# Nanobody swaps against R-phycoerythrin subunit beta

The target was R-phycoerythrin subunit beta (cpeB): MTVSKSNQILSNDRDLENISNKNIEDIKEFINTANSRLDAIDSITNNSHAIAADAVTAMICENQDSVNTKISLDTTNKMSVCLRDGEIILRIVSYLLISDDESVLSKNCLKDLKNTYLALGVPLKNAIRVFELMRDATISDLKSTVNSMKGEKEFLSDLISNTEFQFERIINLLR

Starting nanobody, numbered sequentially along the chain: QLQLVESGGGLVQPGGSLRLSCEASGFTFSSYGMGWYRQAPGKQRELVAFISTGGSTNYADSVKGRFTISRDNAKNTVYLQMNSLRPEDTAIYYCATYLWEGYTLFDYWGKGTPVTVSS

Computed backbone of the complex, before any changes:
């Protein structure tokens, strides 16, 4: 048994039997907390369209006071790219929150994002703002999901901090 | 059929308060951000406040600290609490949203509710 809760190994069968019952309850609580954390992260993927769409909508609303109110076909095409990529980014963030496997960030698909947006005419300032709004919306979704859960919720603070960290790394690819 | 219906506008003295309401129907309200805009005579429509699905808020600089946007998803309603009103806040106030159908964005607006701030 390699978990830290079991590092204190008792030397007789009677003590191991009593510790085994206590360890089973500790293990059940650990697994239940881990499942709750995974359910919260899975909510990001399940809500990815709504989170990305809300972020793009919010960015458009923030900028409408300086732009004509009519939305052009060209603007719609550019913003649909941000929405599609936003959904992909939310899946990548979910993966990073589960695995912390940074190799997905070093793959060519994300490192070329800035050059792709420049070539498509997507304003980098607006794309950065969308991803910042996605970060905030993702955190709100995590809070809402976790607050509806029963049991221990101490993982929420760490999950929020990790979410902020992963989004900052992705946003820096556009800077 | 999508509808946005504003209410709660009226005449108020400077320094007074009003609460605007916008009741939405015809779409899944909880899945979209909602905005309040205003248009004064002879001026372009401007954003006043925006609230996301998760409750994150943004405000125009001119109203920060005086106006508060909130939403009630159970009632499909977004609110704008306007405090410390000034004559410069006189405008028609509109509720609006943008809806995505797949990857196509559509905008929807209410008919507006007038607000007049004068002594």
């Amino acid at each position: 048994m390699t978990v830290s809760k079991s590092n204190q190994i008792l030397s007789n069968d009677r003590d191991l039997e009593n510790i085994s019952n206590k360890n089973i309850e500790d293990i059940k609580e650990f697994i239940n907390t881990a499942n709750s954390r995974l359910d919260a992260i899975d909510s990001i993927t399940n809500n990815s369209h709504a989170i990305a769409a809300d972020a793009v909508t919010a960015m458009i609303c923030e900028n409408q006071d300086s732009v004509n109110t009519k939305i052009s076909l060209d603007t719609t095409n550019k913003m649909s790219v941000c929405l599609r990529d936003g959904e992909i980014i939310l899946r990548i963030v979910s993966y990073l929150l589960i695995s912390d496997d940074e190799s997905v960030l070093s793959k060519n698909c994300l490192k070329d994002l800035k050059n792709t947006y420049l070539a498509l005419g997507v304003p980098l300032k607006n794309a950065i703002r969308v991803f910042e709004l996605m970060r905030d919306a993702t955190i709100s979704d995590l809070k809402s999901t976790v607050n509806s859960m029963k049991g221990e919720k101490e993982f929420l603070s760490d999950l929020i901090s990790n979410t902020e960290f992963q989004f900052e790394r992705i946003i820096n690819l556009l800077r | 059929q999508l509808q946005l219906v504003e209410s709660g506008g009226g005449l108020v003295q400077p320094g007074g308060s009003l609460r605007l309401s916008c009741e939405a129907s015809g779409f899944t309200f909880s899945s979209y951000g909602m905005g309040w805009y205003r248009q004064a005579p002879g001026k372009q429509r401007e954003l006043v406040a925006f609230i996301s699905t998760g409750g994150s808020t943004n405000y125009a600089d001119s109203v920060k600290g005086r106006f508060t946007i909130s939403r009630d998803n159970a009632k499909n309603t977004v609110y704008l609490q306007m405090n410390s009103l000034r004559p410069e806040d006189t405008a028609i106030y509109y509720c609006a949203t943008y809806l995505w159908e797949g990857y196509t964005l559509f905008d929807y607006w209410g008919k507006g509710t007038p607000v007049t701030v004068s002594s």

All structures and binding outcomes were computed, and none was checked by experiment.

## Glycine 102 to glutamine, tyrosine 103 to glutamine

Benchmarked against the starting nanobody, the first reference, this CDR3 mutant ranked equally poorly for predicted binding. Neither could be placed reliably on the target, leaving no contacts to compare. The swaps were dropped.

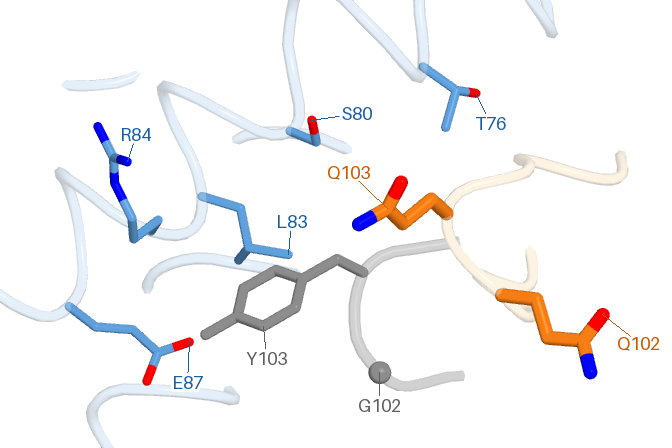
Glycine 102 and tyrosine 103 to glutamine, with old side chains gray, new ones orange, and target Ser80, Leu83, Arg84 and Glu87 blue. Only one of the repeated predictions is pictured each time, with dashes for its possible hydrogen bonds; the text goes by what most predictions agree on, which may be fewer bonds.

## Glycine 33 to alanine, leucine 99 to threonine

These swaps in CDR1 and CDR3 probably made no real difference to the poor predicted affinity. The binding mode remained uncertain, but the mutant became the reference, carrying both forward.

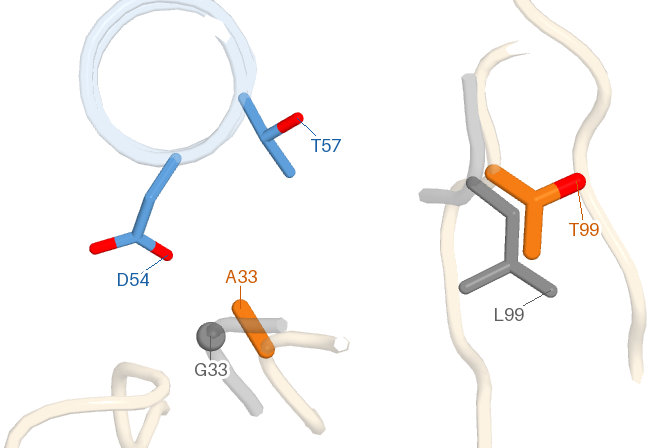
Glycine 33 to alanine and leucine 99 to threonine, with target Asp54 and Thr57.

## Alanine 33 to threonine, glycine 35 to alanine

The computed verdict on this CDR1 mutant was an improved binder, and it became the reference. A defined complex emerged, with binder Thr33 hydrogen-bonding to target Asp54 and resting against target Thr57. Threonine's hydroxyl and methyl plausibly suited that pair. Binder Ala35 made no lasting contact, though it may have helped indirectly.

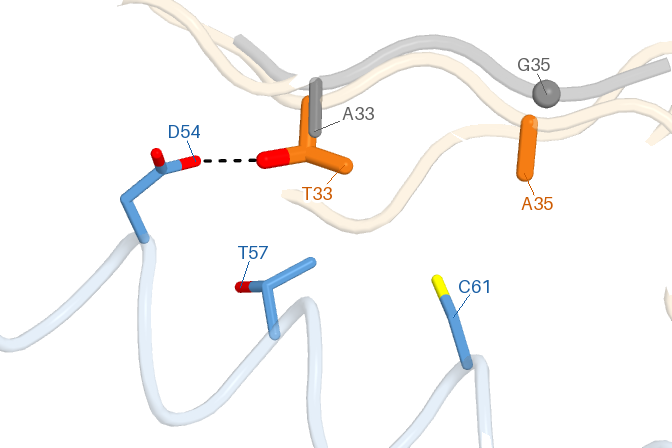
Alanine 33 to threonine and glycine 35 to alanine, with target Asp54, Thr57 and Cys61.

## Alanine 35 to glycine, phenylalanine 50 to methionine

Against the reference, this mutant ranked far lower for predicted binding and was discarded. Phe50 in CDR2 had covered target Ala58, Cys61 and Glu62, but now the nanobody had no dependable placement. Flexible methionine may have replaced the flat ring poorly, or glycine may have loosened the backbone.

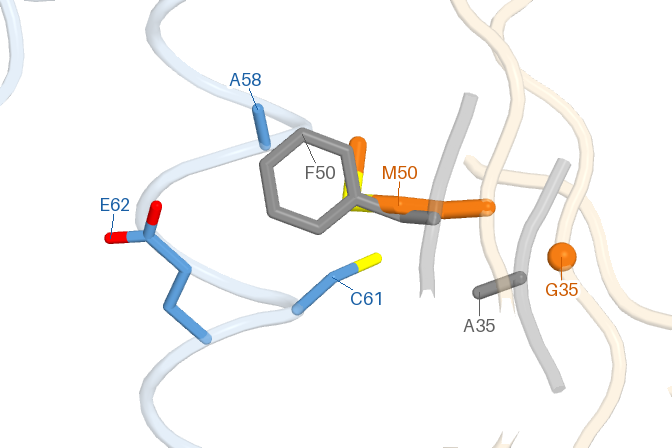
Alanine 35 to glycine and phenylalanine 50 to methionine, with target Ala58, Cys61 and Glu62.

## Phenylalanine 50 to tryptophan, aspartate 107 to glutamate

This pair read as a large gain in predicted affinity and was carried forward. Binder Trp50 kept phenylalanine's contacts, reached target Leu133 and hydrogen-bonded to target Glu62, as its larger ring and NH allow. In CDR3, Asp107 had only grazed target Thr69, Lys70 and Ile71, whereas the longer Glu107 hydrogen-bonded to the Ile71 backbone.

Binder Thr33 also gained contacts with target Asp54 and Ala58, and binder Ala35 met target Cys61. Neither swap could take sole credit.

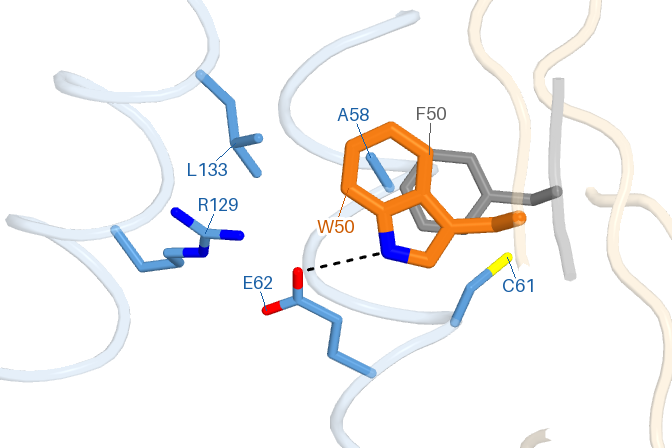
Phenylalanine 50 to tryptophan, with target Ala58, Cys61, Glu62 and Leu133.

## Alanine 35 to threonine, tryptophan 50 to phenylalanine, glutamate 107 to aspartate

The predicted verdict was a severely impaired binder with no settled orientation, so the reference stayed. Two swaps merely restored the previous reference, which had formed a defined complex, so the loss of placement pointed to binder Thr35. Its branched side chain probably crowded the spot where alanine had fitted against target Cys61.

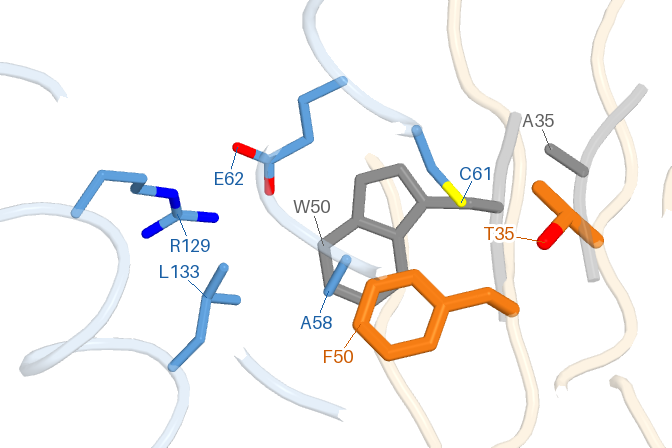
Alanine 35 to threonine and tryptophan 50 to phenylalanine, with target Ala58, Cys61, Glu62 and Leu133.

## Threonine 33, threonine 53 and tyrosine 103, each to asparagine

Compared with the reference, this mutant ranked far lower for predicted binding and was dropped. Both binder threonines had hydrogen-bonded to target Asp54. Binder Tyr103 had lain against target Leu83, Arg84 and Glu87, with hydrogen bonds to Ser80 and Glu87. No reliable complex remained. Asparagine lacks threonine's methyl and tyrosine's ring, so lost packing was a plausible cause, though no swap was isolated.

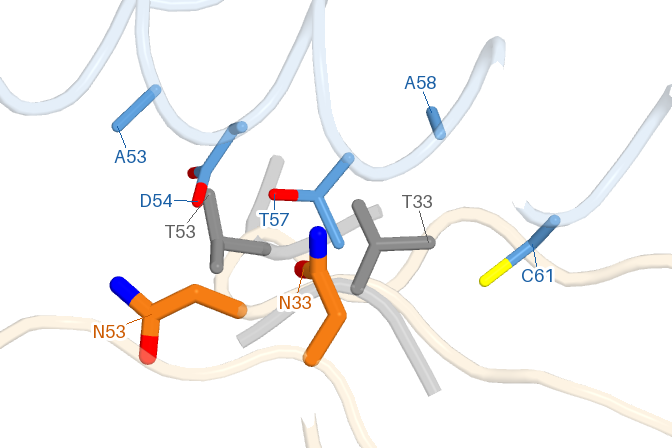
Threonines 33 and 53 to asparagine, with target Asp54, Thr57 and Ala58.

## Alanine 35 to glycine, glutamate 107 to aspartate

These swaps read as a loss in predicted affinity and were not kept. Both shortened residues lost their target partners: Cys61 for position 35 and the Ile71 backbone for position 107. Binder Trp50 also lost its hydrogen bond to target Glu62. New framework contacts with target Gln64, Ser66 and Thr69 apparently did not compensate.

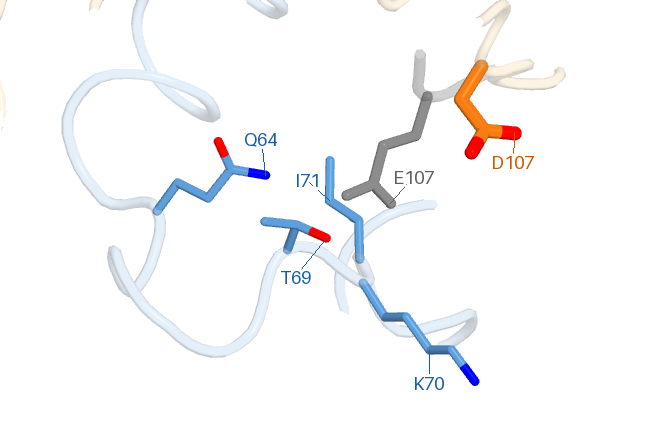
Glutamate 107 to aspartate, with target Gln64, Thr69, Lys70 and Ile71.

## Phenylalanine 27 to serine, tryptophan 50 to phenylalanine, serine 52 to valine, threonine 97 to alanine, tyrosine 108 to histidine

The modelled verdict was an improved binder, and all five swaps entered the reference. In CDR2, Val52 sat against target Asp54, which serine had only brushed. The binder's Gly54 backbone hydrogen-bonded to that aspartate, and its Glu107 leaned on target Lys70.

These gains may have outweighed the losses: binder Thr33 no longer bonded to target Asp54, and Phe50 lacked tryptophan's extra contacts. Binder positions 27, 97 and 108 stayed off the target, and individual contributions were unresolved.

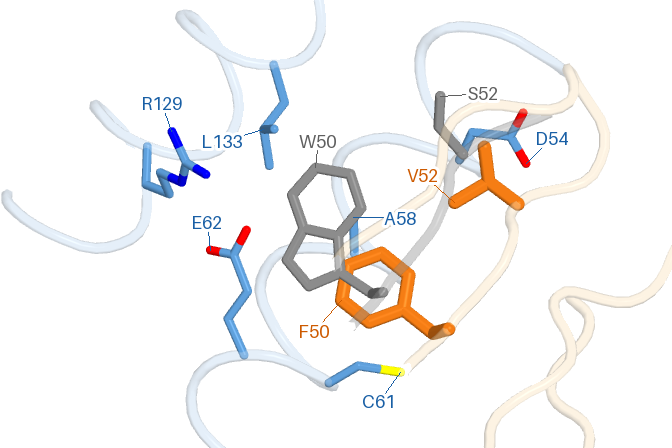
Tryptophan 50 to phenylalanine and serine 52 to valine, with target Asp54, Ala58, Cys61 and Glu62.

## Phenylalanine 50 to tryptophan

Benchmarked against the reference, this single mutant ranked about equally for predicted binding and was not adopted. Tryptophan regained target Leu133 and the Glu62 hydrogen bond, and framework Tyr37 engaged target Cys61 and Gln64, while binder Glu107 slipped off target Lys70. In this background, either aromatic ring seemed sufficient.

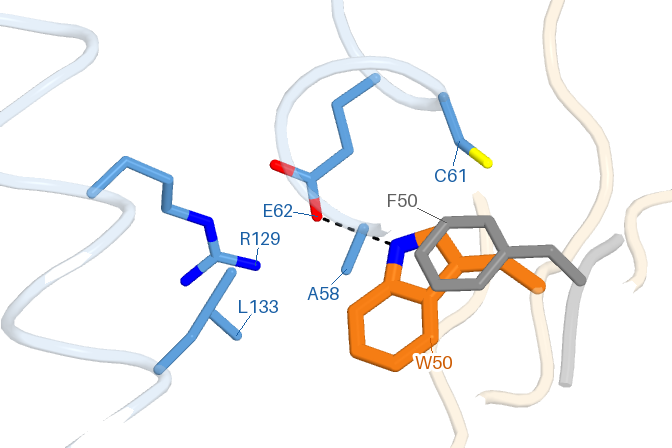
Phenylalanine 50 to tryptophan, with target Ala58, Cys61, Glu62 and Leu133.

## Phenylalanine 50 to tryptophan, serine 56 to leucine

This pair probably made no real difference to expected affinity, and the reference stood. The contact changes seen with tryptophan alone recurred. Leu56 in CDR2 also reached target Asp136 and Ala137, where serine had made no stable contact, but that extra packing appeared to add little.

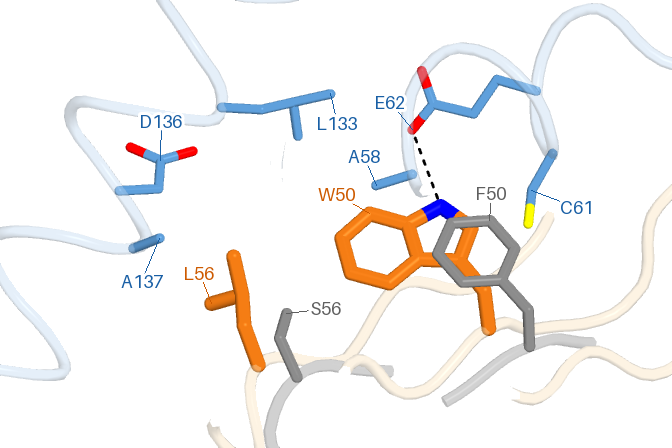
Phenylalanine 50 to tryptophan and serine 56 to leucine, with target Glu62, Leu133, Asp136 and Ala137.

## Threonine 53 to lysine, glycine 102 to histidine, glutamate 107 to glutamine

The computed verdict was an impaired binder, which was set aside. Despite its complementary charge, binder Lys53 only skimmed target Asp54, giving up threonine's hydrogen bonds and packing. That seemed the likeliest cause, since binder His102 stayed as peripheral as glycine, while Gln107 held target Ile71 and added hydrogen bonds to target Gln64 and Thr69.

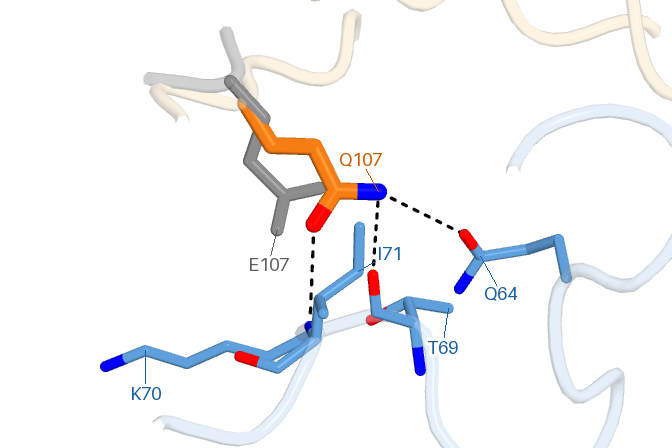
Glutamate 107 to glutamine, with target Gln64, Thr69, Lys70 and Ile71.

## Valine 52 to threonine, serine 56 to histidine

Set against the reference, this mutant ranked about level for predicted binding and was not kept. Binder Thr52, similar in shape to valine, still rested on target Asp54. Binder His56 reached target Ala137, and binder Thr33 regained a hydrogen bond to Asp54, without evident benefit.

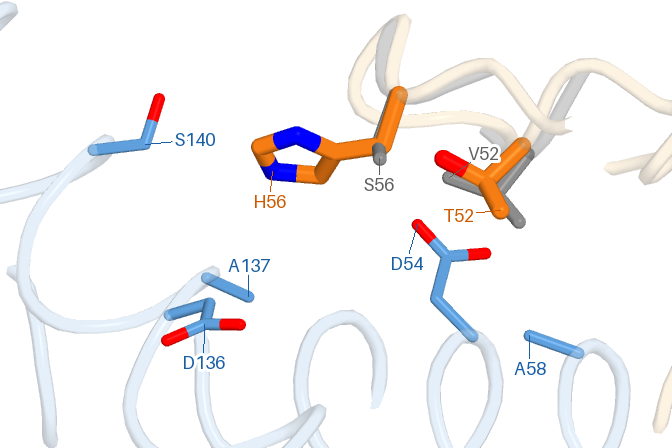
Valine 52 to threonine and serine 56 to histidine, with target Asp54, Asp136 and Ala137.

## Phenylalanine 50 to tryptophan, glycine 54 to arginine, threonine 104 to glutamate

This mutant read as a slight gain in predicted affinity and became the reference. Arg54 in CDR2 kept the backbone hydrogen bond to target Asp54, lay along target Asn47 and Ala50, and formed a salt bridge with target Asp141. Binder Trp50 made its familiar contacts, and Glu104, like threonine, made none that persisted. Because tryptophan alone had been neutral, arginine was the likeliest contributor, though it was never tested separately.

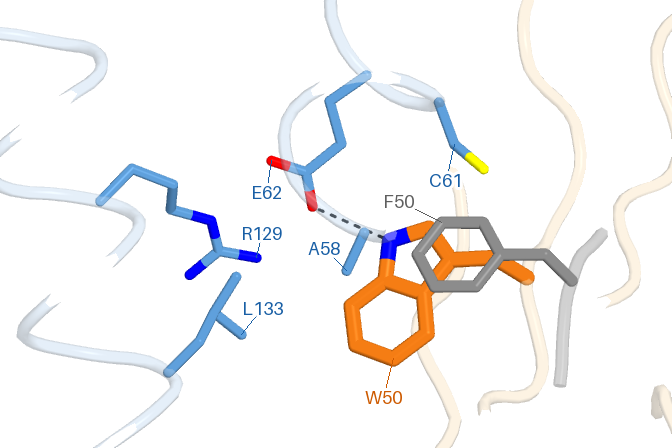
Phenylalanine 50 to tryptophan, with target Ala58, Cys61, Glu62 and Leu133.

## What the predictions favored

That last mutant was the best overall, with a confidently modelled interface and far better predicted binding than the start: QLQLVESGGGLVQPGGSLRLSCEASGSTFSSYTMAWYRQAPGKQRELVAWIVTRGSTNYADSVKGRFTISRDNAKNTVYLQMNSLRPEDTAIYYCAAYTWEGYELFEHWGKGTPVTVSS

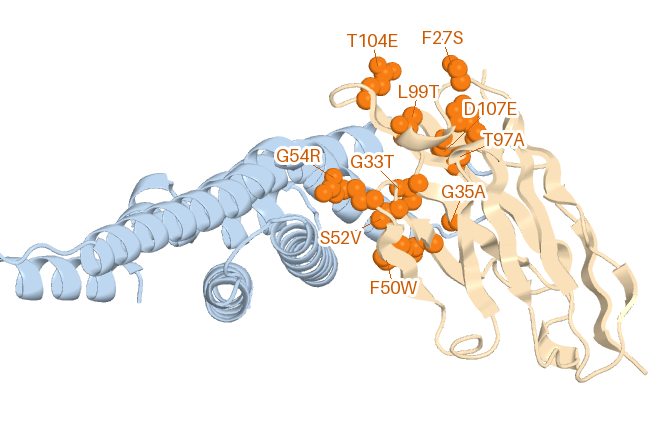
The final complex, with the target pale blue, the binder pale orange and side chains differing from the start as orange spheres.

Around target Asp54 and Thr57, the predictions favored compact, branched binder residues: threonine at 33 and 53, and valine or threonine at 52. Binder Arg54 perhaps added a little by reaching target Asp141. The helical patch of target Ala58, Cys61 and Glu62 suited phenylalanine or tryptophan at binder position 50, with alanine at 35. Binder position 107 appeared to need glutamate's length to reach the target Ile71 backbone.

Unchanged residues also carried the modelled interface. In CDR3, aromatic Tyr98, Trp100 and Tyr103 covered the target helices around Thr57 and Leu83, while framework Tyr37, Arg45, Leu47, Tyr94 and Trp109 held the target stretch from Cys61 to Asn68.

Extra contacts from binder position 56 brought no clear benefit. The predictions argued against threonine at binder position 35 and, on the evidence of combined swaps only, against glycine at 35, methionine at 50, lysine at 53, aspartate at 107, and asparagine at 33, 53 and 103.